Engineering an antibody Fv against a Pleosporales carbohydrate-binding module

The target was a carbohydrate-binding module family 52 protein from Pleosporales.

Target sequence: MKLLAILSALPFLAAAEDLVWCGNARYYPSKYTCFDGFLCPKTNGEVYLKCGTACYSTRTYYCDSNQQLQIYKPGPEPILYCGGQPYYPSKYACYDTNFLCPILNGSPTLRCDKACYNPNEYSCVNGKLSKPT

Starting Fv, numbered sequentially along each chain: VH: DVQLQESGPSLVKPSQTLSLTCSVTGDSITYGFWSWIRKFPGNRLEYMGYVLNEERTFYNPSLKSRISITRDTSKNQYYLDLNSVTTEDTATYYCANQYFDYWGQGTLVTVSA VL: DIVLTQSPATLSVTPGNSVSLSCRASQSVDKELHWYQQKSHESPRLLIKYASYRESGIPSRFRGRGRGTRFRLSINSVETEDFGMYFCQQSHSELITFGGGTKLEIK

All structures, and all verdicts on whether binding rose, fell or held, were computed rather than measured.

Round 1 made the replacement heavy-chain F33D in CDR-H1, and the design ranked lower than the starting Fv, which remained the template. The phenylalanine had rested against target Y72, K73 and P74, whereas the aspartate reached only P74. No salt bridge to the target lysine appeared in return. A short, charged side chain was probably a poor substitute for a ring that could cover this stretch of loop.

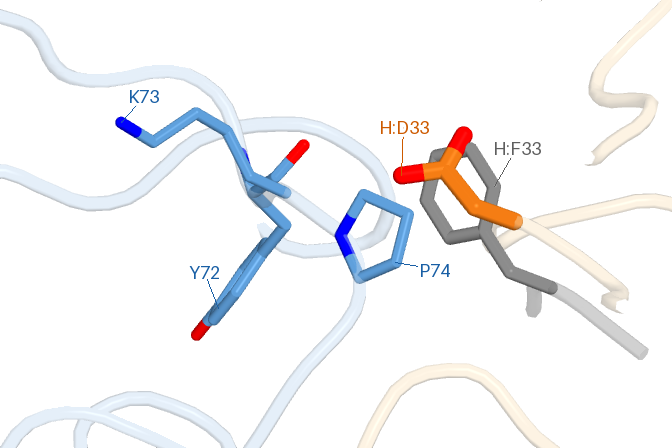
Heavy-chain F33D beside target Y72, K73 and P74, with the old side chain gray, the new one orange and target residues blue. In every panel, a dashed line is a polar contact in that particular model; a bond that most other predictions lack is treated as absent in the text.

Round 2 combined light-chain K49R, Y50H and H92K, and the modelled interface improved. At framework position 49, arginine gave up the lysine's contact with target I79 and its hydrogen bond to target Y88, but bonded to the backbone of target E77. In CDR-L2, histidine kept the tyrosine's hydrogen bond to the target P76 backbone and added one to that of E77. In CDR-L3, position 92 still bonded to target K73 through its own backbone. Better pairing with the target's exposed main chain may explain the gain, though no replacement was tested alone. All three entered the template.

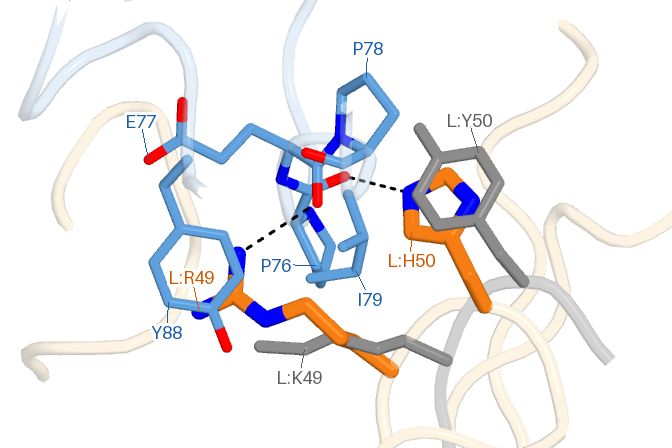
Light-chain K49R and Y50H with target P76, E77, P78, I79 and Y88.

In round 3, heavy-chain Y31D and light-chain Q89Y together underperformed badly in silico and were dropped. In the template, the CDR-H1 tyrosine lay against target R59, and the CDR-L3 glutamine only grazed target P76. The variant could not be placed reliably on the target, so its contacts were unknown. Either losing a ring at position 31 or crowding one in near the proline could have been responsible.

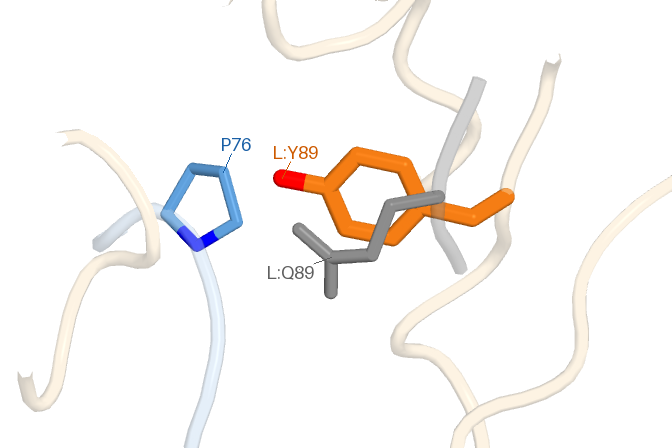
Light-chain Q89Y near target P76.

Round 4 tried heavy-chain Y99H in CDR-H3, and predicted binding was essentially unchanged. Histidine kept the tyrosine's contacts with target Y72 and E77 but no longer reached S90. Elsewhere, heavy-chain Y31 gained a hydrogen bond to target R59, and heavy-chain F100 met target P76. The smaller ring seemed to do much the same job, and the template kept its tyrosine.

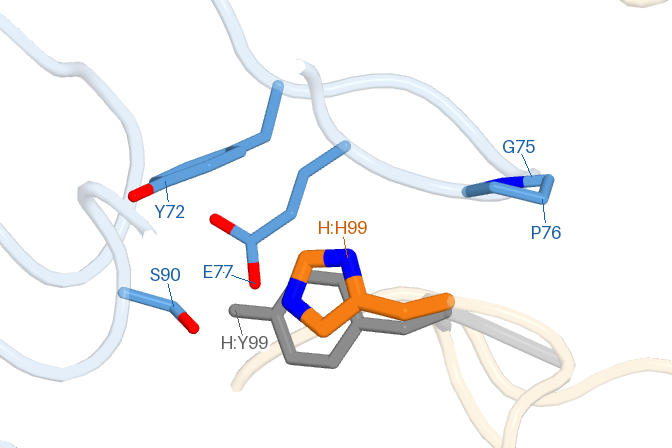
Heavy-chain Y99H among target Y72, G75, P76, E77 and S90.

With heavy-chain F33Y, round 5 outperformed the template in silico and took its place. The ring still lay along target Y72, K73 and P74, while the added hydroxyl formed a hydrogen bond to the backbone of Y72. The contrast with aspartate suggests that a polar group was useful here when it came on a ring that preserved the packing.

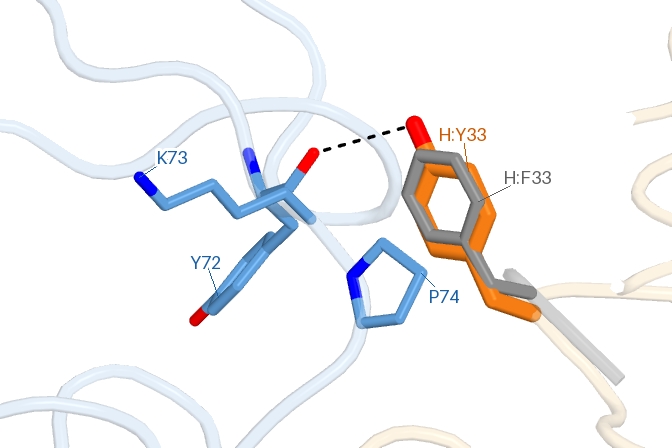
Heavy-chain F33Y beside target Y72, K73 and P74.

Round 6 paired heavy-chain Y99N with light-chain S91T, and predicted binding was stronger. The tyrosine had leaned on target Y72, E77 and S90. Asparagine instead sat against target P76 and hydrogen-bonded to both the backbone and the side chain of E77, a role suited to an amide, which can donate and accept. In CDR-L3, threonine retained the serine's backbone hydrogen bond to target K73 and, being larger by a methyl group, also touched target G75. Either change or both may have helped, and both were carried forward.

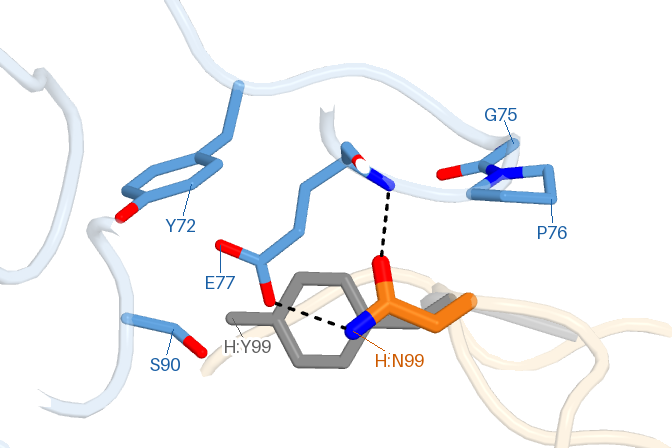
Heavy-chain Y99N among target Y72, G75, P76, E77 and S90.

Heavy-chain Y31F, in round 7, ranked about level with the template and was not adopted. Phenylalanine lay against target R59 just as tyrosine had. Aromatic faces commonly pair with arginine, and the result suggests that the hydroxyl added little at this position.

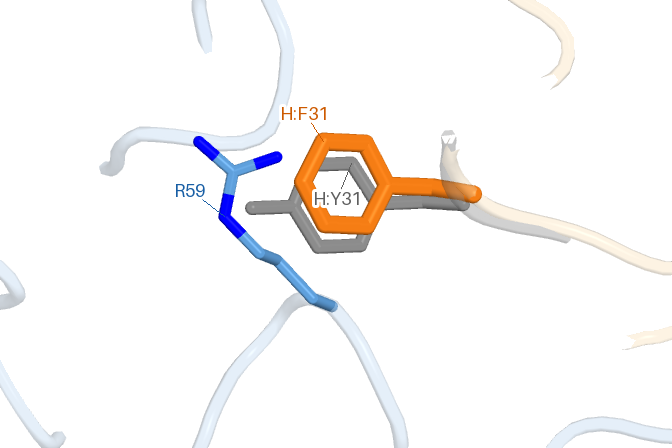
Heavy-chain Y31F next to target R59.

Round 8 introduced heavy-chain N99Y and light-chain T91N, and the modelled interface deteriorated. The restored tyrosine returned to target Y72, E77 and S90, at the cost of the hydrogen bonds to E77. Light-chain N91 kept the backbone bond to target K73 and traded contact with target G75 for a hydrogen bond to the P74 backbone. Its neighbour, light-chain K92, lost its bond to K73, while heavy-chain F100 gained contact with target P76. The lost interactions plausibly outweighed the new ones, although the two replacements could not be separated. The template stood.

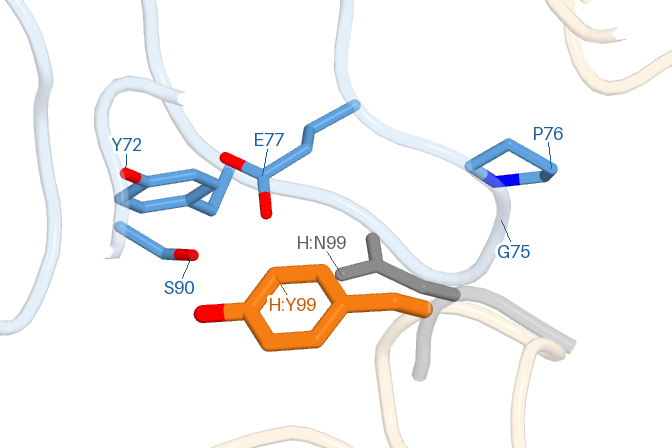
Heavy-chain N99Y with target Y72, G75, P76, E77 and S90.

Round 9 tested heavy-chain Y50I in CDR-H2, which ranked far lower and was discarded. Both side chains touched target P74, and the variant even gained a hydrogen bond from heavy-chain Y31 to target R59 and a contact between light-chain H50 and target E77. The contacts therefore did not explain the drop. One possibility is that proline nestles against a flat aromatic face much better than against a branched aliphatic group.

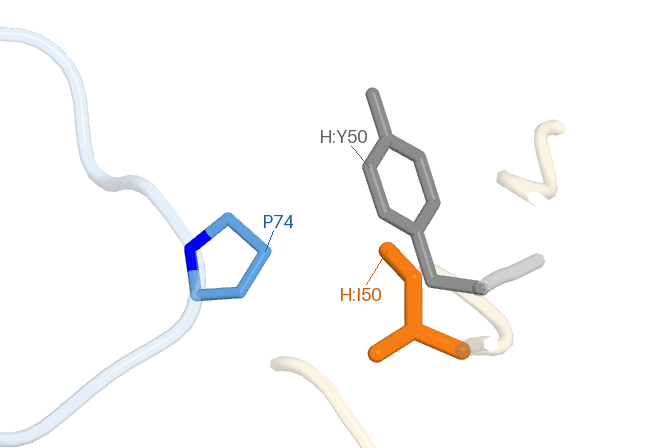
Heavy-chain Y50I next to target P74.

In round 10, heavy-chain Y33F came with light-chain H34Y, and predicted binding was much weaker, so neither was kept. No dependable model of the complex emerged. Phenylalanine necessarily lacked the hydroxyl that had bonded to the target Y72 backbone, but earlier templates had tolerated it. Suspicion thus fell on the CDR-L1 replacement, where a larger ring may not have fitted the histidine's place against target P76, although it was never tried alone.

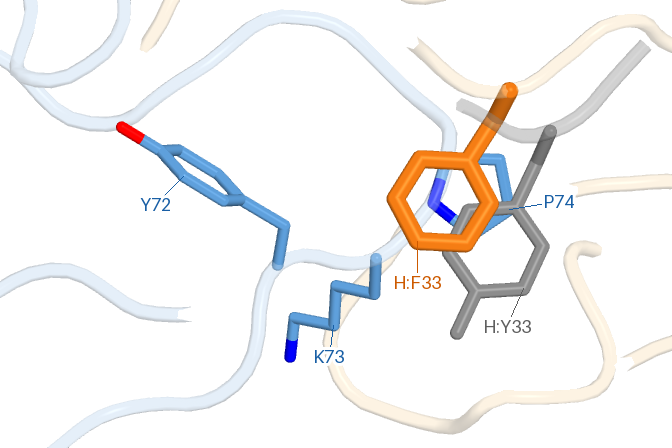
Heavy-chain Y33F beside target Y72, K73 and P74.

Round 11 brought together heavy-chain Y31N and light-chain Y53R and K92R, and it underperformed the template in silico by a wide margin. Heavy-chain N31 left target R59 and bonded to the backbone of target N105. In CDR-L2, R53 kept the contact with target I79 and added packing and a hydrogen bond with target Y81, both strand residues. Light-chain R92 lost the backbone bond to target K73, and heavy-chain F100 came away from target P74. New hydrogen bonds ran from heavy-chain Q98 to the target backbone at K73 and G75, and from light-chain R49 to target Y88. They apparently could not repay the losses, and the template was retained.

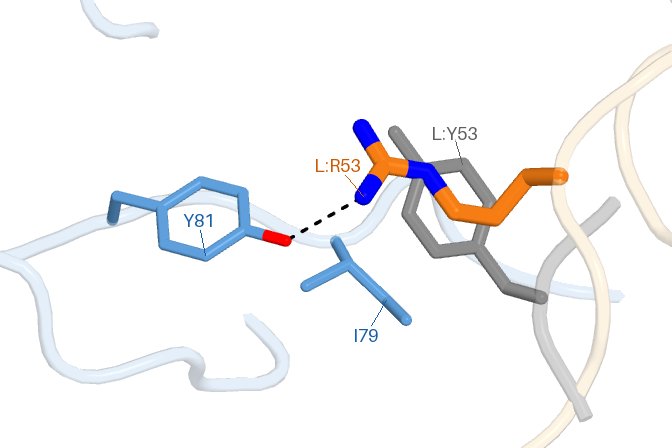
Light-chain Y53R with target I79 and Y81.

Round 12 made the light-chain replacements R49K, Y53S and K92D, and the modelled interface deteriorated sharply. Lysine regained target I79 and the hydrogen bond to target Y88 but surrendered the bond to the E77 backbone. Serine scarcely reached I79, and aspartate, despite its complementary charge, only brushed target K73. Heavy-chain F100 and light-chain L46 also lost their hold on target P74 and P76, respectively. Added contacts from heavy-chain Y31 and light-chain H50 did not rescue the design, perhaps because packing had loosened so widely. None of the replacements was kept.

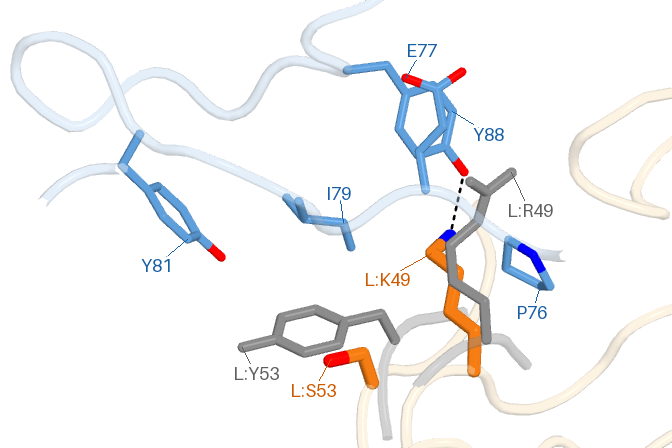
Light-chain R49K and Y53S with target P76, E77, I79, Y81 and Y88.

Heavy-chain Y31W and N99K joined light-chain R49K in round 13, and the design ranked lower, leaving the template unchanged. Tryptophan still lay against target R59. Heavy-chain K99 exchanged the asparagine's hydrogen bonds for a salt bridge with target E77, but also approached the like charge of target K91. Light-chain K49 again bonded to target Y88 instead of the E77 backbone. Light-chain L46 lost target P76, while light-chain H50 gained contacts with P76 and E77. Charge repulsion and the lost backbone bonds were both plausible causes.

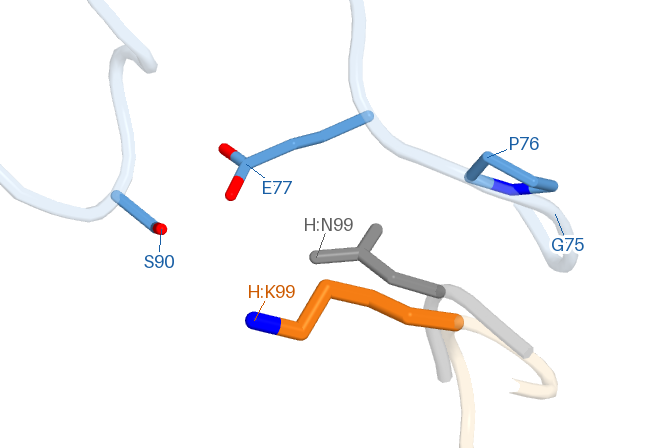
Heavy-chain N99K among target G75, P76, E77 and S90.

Round 14 tried light-chain E55G in CDR-L2, and predicted binding was weaker, so the glutamate stayed. It had made only glancing contact with target Y88, and glycine made no consistent contact, while light-chain H50 gained packing and a hydrogen bond with target E77. These changes did not readily explain the result. Glycine may have loosened the loop or removed support for neighbouring side chains.

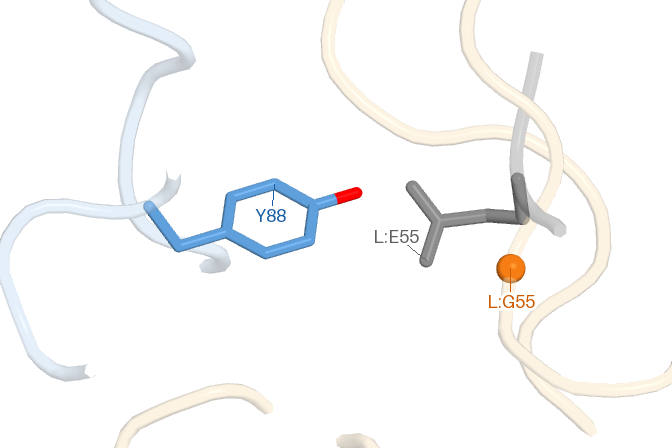
Light-chain E55G near target Y88.

The best design was the template from round 6, carrying heavy-chain F33Y and Y99N and light-chain K49R, Y50H, S91T and H92K. It ranked far higher than the starting Fv, and its interface was predicted with confidence.

Final Fv: VH: DVQLQESGPSLVKPSQTLSLTCSVTGDSITYGYWSWIRKFPGNRLEYMGYVLNEERTFYNPSLKSRISITRDTSKNQYYLDLNSVTTEDTATYYCANQNFDYWGQGTLVTVSA VL: DIVLTQSPATLSVTPGNSVSLSCRASQSVDKELHWYQQKSHESPRLLIRHASYRESGIPSRFRGRGRGTRFRLSINSVETEDFGMYFCQQTKSELITFGGGTKLEIK

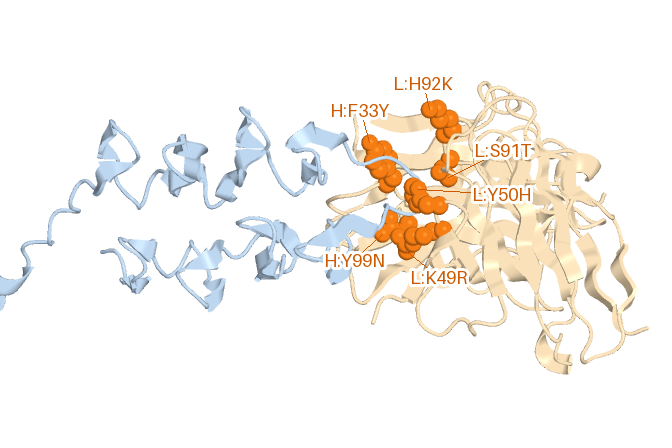
The whole final complex, with the target pale blue, the binder pale orange and side chains that differ from the start as orange spheres.

Overall, the predictions favored a binder that gripped the target loop from Y72 to P78, covering its prolines and hydrogen-bonding to its backbone. The clearest preferences were for tyrosine at heavy-chain 33, supplying both a ring and a hydroxyl, and tyrosine over isoleucine at heavy-chain 50, against target P74. At heavy-chain 31, tyrosine and phenylalanine served about equally beside target R59. Evidence from combined replacements supported a small amide at heavy-chain 99, arginine and histidine at light-chain 49 and 50 facing the target backbone at P76 and E77, and threonine at light-chain 91. The best model also retained the salt bridge from light-chain E32 to target K73, and packing from heavy-chain F100 and light-chain H34, L46, Y53 and I96.

The predictions disfavored removing the rings at heavy-chain 33 and 50 or placing glycine at light-chain 55. Less certainly, they argued against tyrosine at light-chain 34 or 89, near target P76, and against losing the rings at heavy-chain 31 and light-chain 53. They favored new polar contacts mainly where the existing hold on the target loop survived.